# Substitutions at the interface of a nanobody and a DUF4219 protein

The target is a DUF4219 domain-containing protein from Amygdaloideae, possibly a single domain of it: MTDTVVPSLIVHKLLNQNNYEVWSSRVKTYLLAKDLWDIVEATTEPPKREDGEVEYKAWRKSNAEALHFIRISCGEDTFSFIRGTSTAKVAWDILAEKLKPAEASQATGTGMCTFALSI

The starting binder is a nanobody of 115 residues: EVQLVESGGGLVQAGESLRLSCAASGSISGGSIWGWYRQPPGKQREGVAAIRNVITQSYAESVKGRFAISKANAKNTVYLQMNSLRPEDTAVYYCKVYDGGEKYWGQGTQVTVSS

This is the structural model for those sequences.
Amino acid sequence: MTDTVVPSLIVHKLLNQNNYEVWSSRVKTYLLAKDLWDIVEATTEPPKREDGEVEYKAWRKSNAEALHFIRISCGEDTFSFIRGTSTAKVAWDILAEKLKPAEASQATGTGMCTFALSI
Amino acid sequence: EVQLVESGGGLVQAGESLRLSCAASGSISGGSIWGWYRQPPGKQREGVAAIRNVITQSYAESVKGRFAISKANAKNTVYLQMNSLRPEDTAVYYCKVYDGGEKYWGQGTQVTVSS
Repeated sequence: MTDTVVPSLIVHKLLNQNNYEVWSSRVKTYLLAKDLWDIVEATTEPPKREDGEVEYKAWRKSNAEALHFIRISCGEDTFSFIRGTSTAKVAWDILAEKLKPAEASQATGTGMCTFALSI
Repeated sequence: EVQLVESGGGLVQAGESLRLSCAASGSISGGSIWGWYRQPPGKQREGVAAIRNVITQSYAESVKGRFAISKANAKNTVYLQMNSLRPEDTAVYYCKVYDGGEKYWGQGTQVTVSS
């Protein structure tokens, strides 16, 4: 029972080994509301400096804001996975890789196994 | 197809203000970055300002404090408010949209600042 106090505009429970699905849903919703989710999802290439100096500068500001929010939403152990990252996308992808429950079980035909933590 | 149409250019005297508009037609994603560029006579095109959203804008150092970029999402339009204009701000001003690796340019609008 180790709830860490978070700032008033952030999820009330920091990311840990057991809450990735709820955490990611809540953080994604916030990033959508702030028009930052596209930075994290990054399905297309972000602008590089040679694509336009002013666009790159605007992207860099948004990336820093998204990355900051992800970082402050992590507990100490989970923050260590992303400490050295410089893009929100890379940070998000690392957390998903490390913490998202795998579909490694052979539980077929029921989505309940993917939602159950009893296994 | 995305088309960008600039308006609001003209001839003004130093110290005056102008507001440029750029209206887009076509589908532009919510993650797009809208920008203004300018090409002074005999010089290369240079970045002036960009906006991603109401919180996030960027400016060239030469225009900080004098120019302000804004966006009206409901009108699919970006603006450039240009205050305290100087003769060196004389240029063709271009609207640009960066959307997922694609770059769209307007045809430009002339701004001439006389002393």

The site comprises the target's helical residues L36, D38, I39, D51, E53–E55, K57–W59, K61, S62 and E65, with loop residues D35, T44–P47 and G52. Acidic side chains lie among nonpolar patches. The binder meets them with its three complementarity-determining loops (CDRs) and part of its framework. Numbering is sequential along each chain and follows no antibody scheme.

All structures and binding outcomes here are computed, not measured. Each variant is built on and compared with the incumbent, the best design so far, and its substitutions are discarded unless stated otherwise.

## 1. R52→P and Y98→R

If R52→P and Y98→R are tested, the variant should come out behind the incumbent. In CDR2, R52 forms a salt bridge with target D38, hydrogen-bonds to D35 and S62, and lies against I39; proline merely rests on A58 and S62. In CDR3, R98 gains salt bridges to target D51 and E55 but gives up tyrosine's backbone hydrogen bonds to E45 and P46. Binder I33 and Y37 also lose packing, which new hydrogen bonds elsewhere apparently cannot offset.

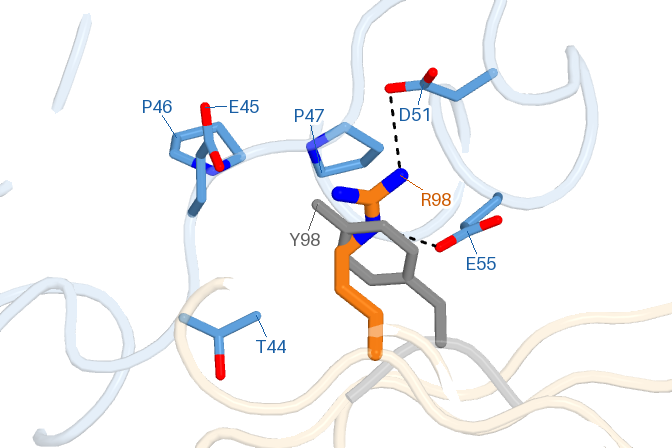
Y98→R beside target T44–P47, D51 and E55, with the old side chain gray, the new one orange and target residues blue. In every panel, a dashed line is a polar contact in that particular model; only those that persist from model to model count as bonds in the text.

## 2. N53→D and G100→P

With N53→D and G100→P, predicted binding suffers. Slight contacts become closer ones, with D53 against target D35 and P100 against target T44, while binder I33 leaves target W59. Placing one carboxylate beside another may be unfavorable, and proline may constrain CDR3.

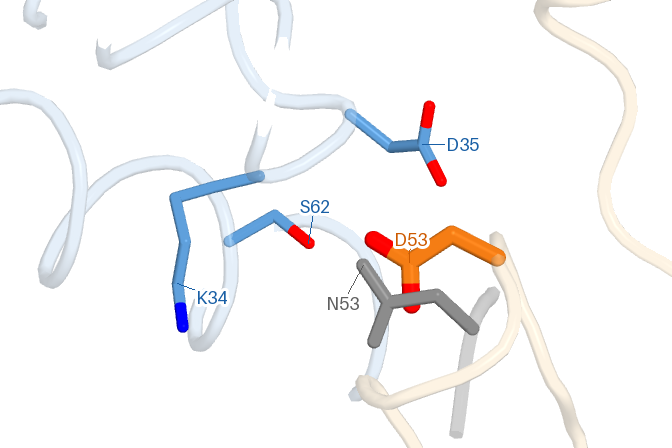
N53→D beside target K34, D35 and S62.

## 3. T56→D and S58→G

If T56→D and S58→G are made, binding is likely to be far poorer. In the incumbent, these CDR2 residues lie along target K57, A58 and K61, with T56 hydrogen-bonded to S62 and S58 to the V54 backbone. The variant cannot be placed reliably, so its contacts are unknown. Glycine lacks serine's hydroxyl, and aspartate adds charge near target E65; either could contribute.

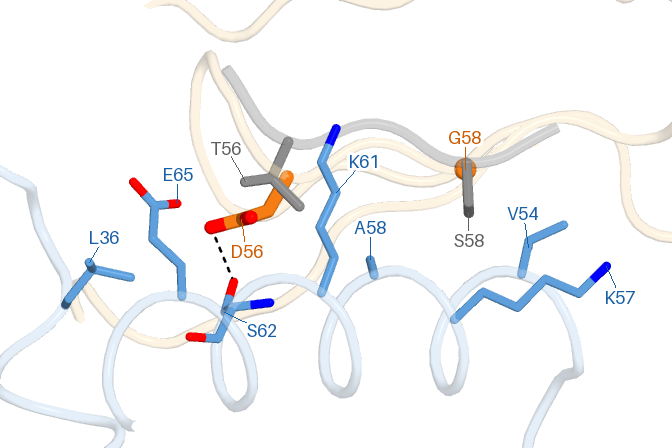
T56→D and S58→G near target V54, K57, A58, K61, S62 and E65.

## 4. S58→R and Y59→F

The S58→R and Y59→F changes seem to hurt in the model. R58 extends along target K57, A58 and K61, but the hydrogen bond to the V54 backbone goes, as does that between binder Q57 and target K61. F59 loses tyrosine's faint contact with target K57. Arginine is plausibly a poor neighbor for these lysines.

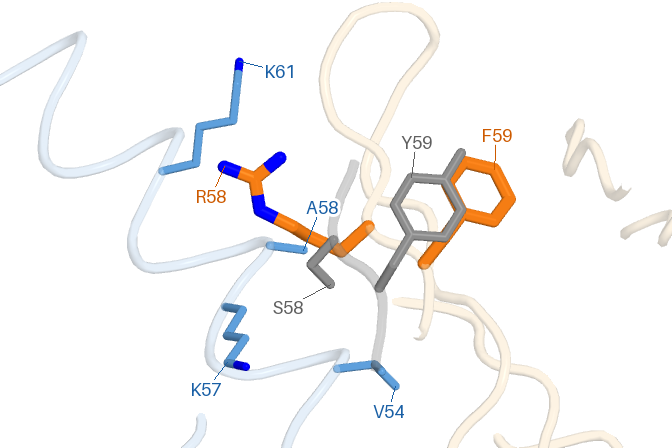
S58→R and Y59→F near target V54, K57, A58 and K61.

## 5. G35→H and Q57→W

In the G35→H, Q57→W variant, predicted recognition of the target is far poorer than in the incumbent, and no dependable binding arrangement emerges. Binder G35, in CDR1, originally just grazes target E55, while Q57 bonds to target K61 through its backbone. Both replacements add bulk, but these sparse contacts do not reveal the cause.

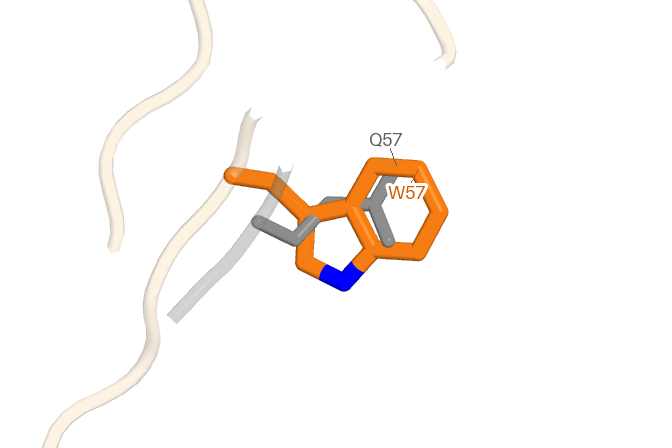
Close-up of Q57→W, with no target residue near enough to be drawn.

## 6. Y98→F and K103→H

The modelled interaction between the target and the Y98→F, K103→H variant benefits, and both CDR3 substitutions are carried forward. F98 keeps the ring against target P46 and P47, without tyrosine's hydrogen bonds or its D51 contact. H103 touches target D51 without lysine's salt bridge, and binder I33 leaves target P47. These losses do not explain the gain, although polar contacts may barely repay the cost of displacing water here.

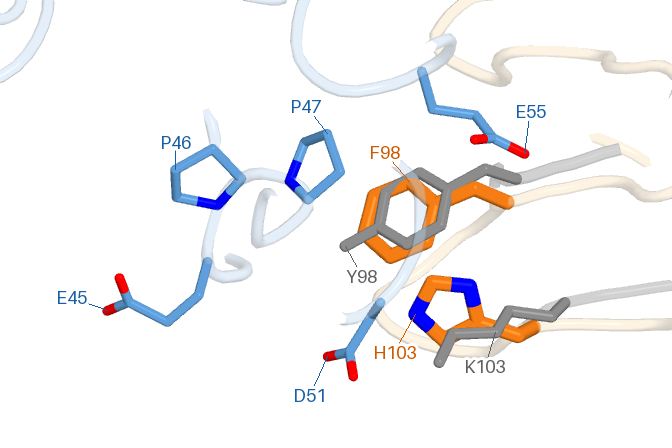
Y98→F and K103→H beside target E45–P47, D51 and E55.

## 7. R52→D and N53→Y

If R52→D and N53→Y are tested, the variant should fall far behind the incumbent, with no trustworthy model of the complex. Aspartate puts a negative charge where arginine pairs with target D38, so repulsion is a reasonable inference. Tyrosine, replacing an asparagine that only brushes target D35, may also crowd the loop.

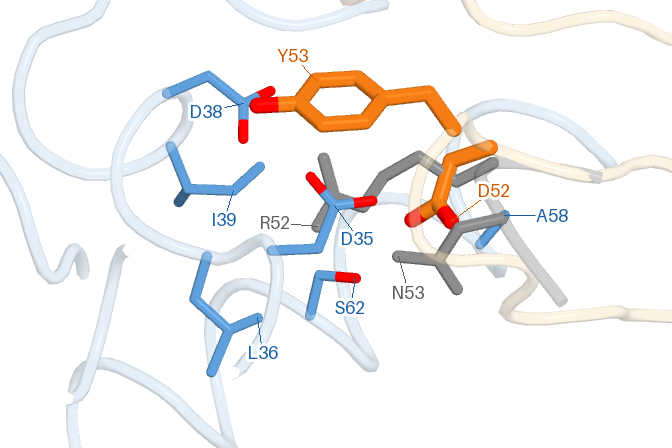
R52→D and N53→Y laid onto the earlier design's pose, near target D35, L36, D38, I39, A58 and S62.

## 8. I33→L and F98→W

With I33→L and F98→W, computed binding suffers. In CDR1, leucine keeps the contact with target E55 but exchanges W59 for P47. W98 retains target P46 and P47 and also reaches D51. Both positions stay hydrophobic, which suggests that shape matters, perhaps in the fit against W59.

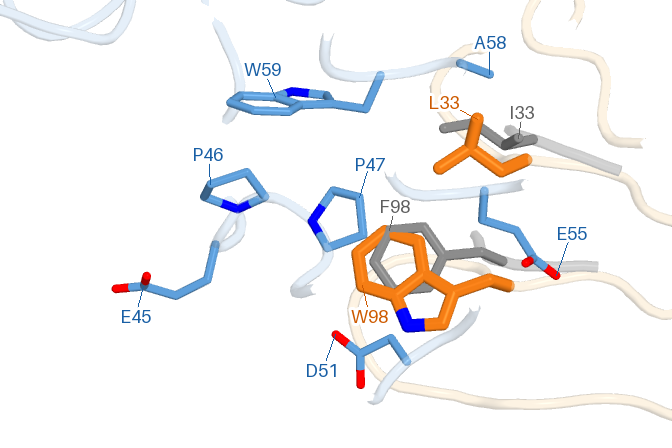
I33→L and F98→W beside target E45–P47, D51, E55, A58 and W59.

## 9. G100→R and G101→P

If G100→R and G101→P are made, binding is likely to be poorer. Both CDR3 glycines only skim target T44. R100 gains a salt bridge to target D51 and backbone hydrogen bonds to E45 and P46, while P101 makes no lasting contact. Binder F98 shifts from target P46 toward D51, I33 leaves W59, and T56 leaves K61. The new polar contacts may come at the expense of packing.

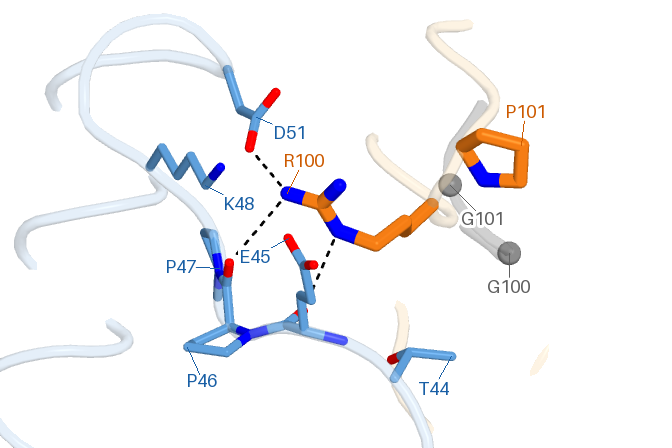
G100→R and G101→P near target T44–K48 and D51, with the old binder laid onto the new pose.

## 10. I33→S and G100→V

The I33→S and G100→V changes seem to hurt predicted binding severely. Serine still meets target E55 but no longer W59, and valine, like glycine, scarcely reaches target T44. Binder R52 shifts toward target A58 and W59, losing its bond to the D35 backbone, and F98 leaves target P46. Losing isoleucine's nonpolar bulk probably contributes, although valine may also distort CDR3.

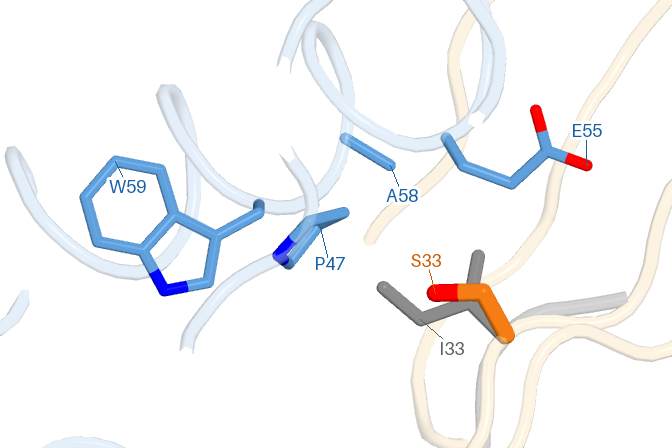
I33→S beside target P47, E55, A58 and W59.

## 11. I55→T and T56→A

In the I55→T, T56→A variant, predicted recognition improves over the incumbent, and both CDR2 substitutions are retained. I55 has no persistent partner, whereas threonine hydrogen-bonds to target E65. A56 gives up the hydrogen bond to target S62 and only lightly touches A58, K61 and S62. Binder I33 regains target P47, while S58 leaves target A58. The hydroxyl's pairing with E65 is a plausible, though untested, source of the gain.

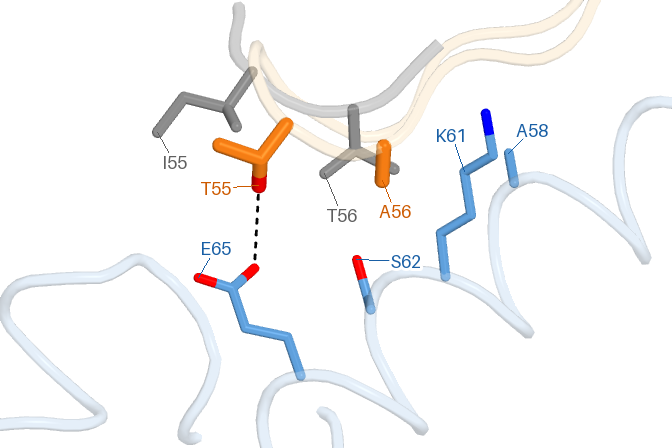
I55→T and T56→A beside target A58, K61, S62 and E65.

## 12. I33→G and S58→N

The modelled interaction between the target and the I33→G, S58→N variant suffers greatly, and its geometry is uncertain. Glycine removes the side chain that spans target P47, E55 and W59. Asparagine may be too large to reproduce serine's hydrogen bond to the target V54 backbone.

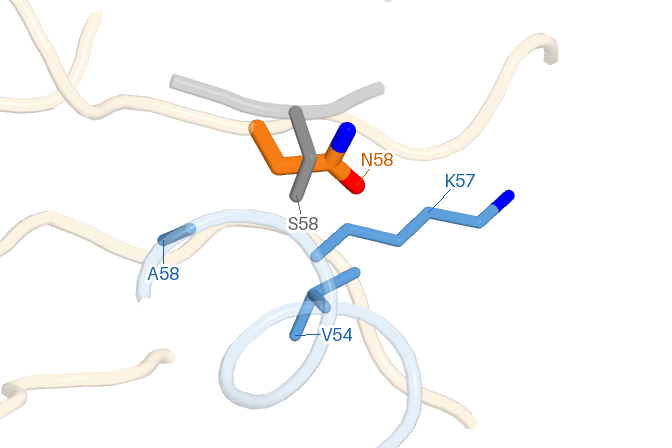
S58→N near target V54, K57 and A58.

## 13. G30→R and N53→T

If G30→R and N53→T are tested, the variant should come out ahead, making it the incumbent. In CDR1, glycine hardly reaches target D35, whereas arginine lies against it and forms a salt bridge. T53 remains peripheral, near target D35, S62 and E65, and binder A56 settles against target S62. Charge pairing is the likeliest explanation, although threonine may share the credit.

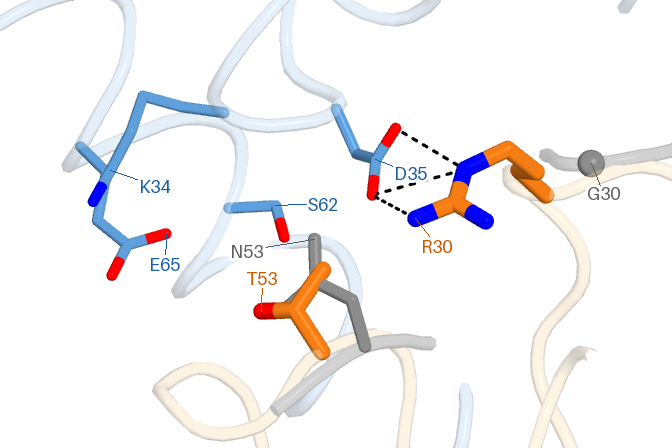
G30→R and N53→T beside target K34, D35, S62 and E65.

## 14. R30→Y and T53→A

With R30→Y and T53→A, predicted binding suffers greatly. Tyrosine touches and hydrogen-bonds to target D35 but cannot form a salt bridge. A53 keeps only a faint contact with that residue. Binder T55 loses its bond to target E65 and A56 leaves target S62, suggesting that CDR2 loosens as well.

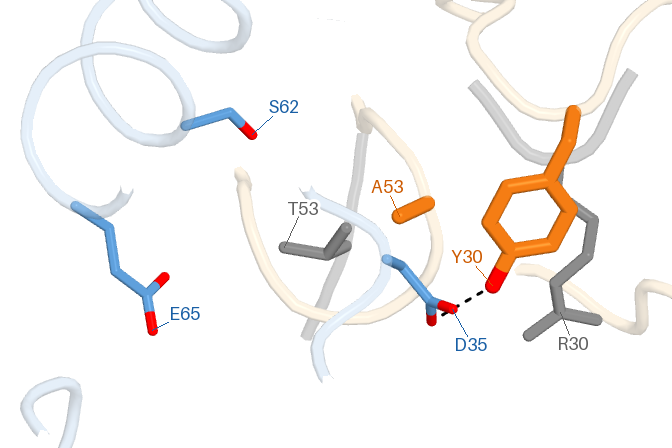
R30→Y and T53→A beside target D35, S62 and E65.

## 15. A56→S and Q57→I

If A56→S and Q57→I are made, binding is likely to be comparable, so the incumbent stands. Serine replaces alanine's nonpolar contact with hydrogen bonds to target S62, without evident net benefit. I57 preserves the hydrogen bond to target K61, which comes from the binder's backbone and so need not depend on glutamine.

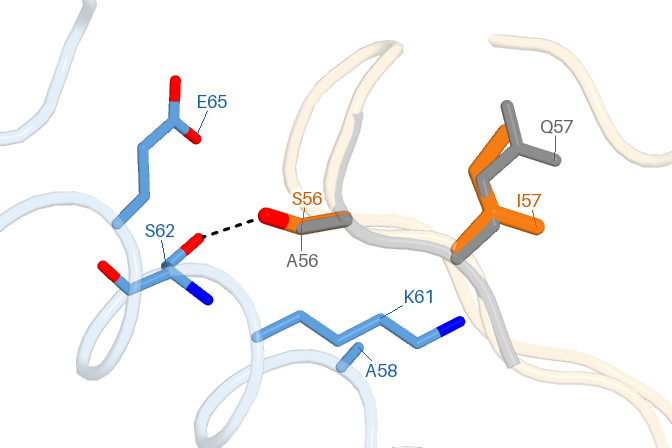
A56→S and Q57→I near target A58, K61, S62 and E65.

## 16. A50→I and I51→T

The A50→I and I51→T changes seem to hurt badly in the model. In CDR2, I50 meets target V54 and E55 as alanine does, while T51 loses a marginal contact with target A58. Binder Y37 leaves target V54, S58 loses its hydrogen bond to that residue, and A56 leaves target S62. The larger side chain at 50 may wedge the surfaces apart.

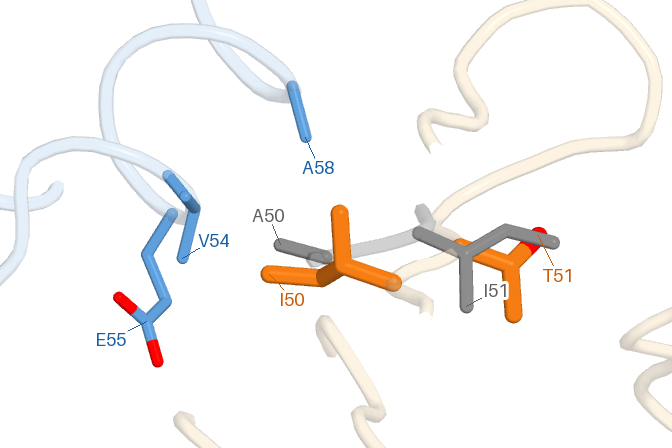
A50→I and I51→T near target V54, E55 and A58.

## The final design and what the predictions favor

The best design is variant 13, which carries G30→R, N53→T, I55→T, T56→A, Y98→F and K103→H. It is predicted to bind far better than the starting nanobody, through a confidently modelled interface.

Its sequence is: EVQLVESGGGLVQAGESLRLSCAASGSISRGSIWGWYRQPPGKQREGVAAIRTVTAQSYAESVKGRFAISKANAKNTVYLQMNSLRPEDTAVYYCKVFDGGEHYWGQGTQVTVSS

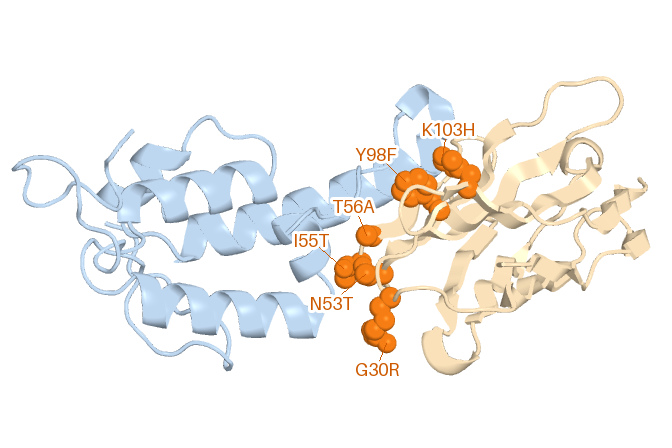
The final complex, with the target pale blue, the binder pale orange and the side chains that differ from the start as orange spheres.

Because substitutions come in pairs, preferences at individual positions remain inferences. The predictions favor a nonpolar center, with binder I33 against target P47, E55 and W59, a small A50 against V54, and F98 on P46 and P47. Around it they favor polar groups with specific partners: binder R30 with target D35, R52 with D38, a hydroxyl at 55 with E65, and S58 with the V54 backbone. Binder Y37 and K96 engage target E55 in both the starting and final designs, but are never varied. Binder position 56 accepts alanine or serine, and 57 glutamine or isoleucine.

The predictions disfavor shrinking binder I33, enlarging A50, replacing R52, S58 or G100, and placing acidic side chains in CDR2 near the target's own. Added positive charge is no general remedy, since variants with arginine at 98 or 100 gain salt bridges yet fare worse. The favored designs pair with the target's acidic residues while preserving the central packing.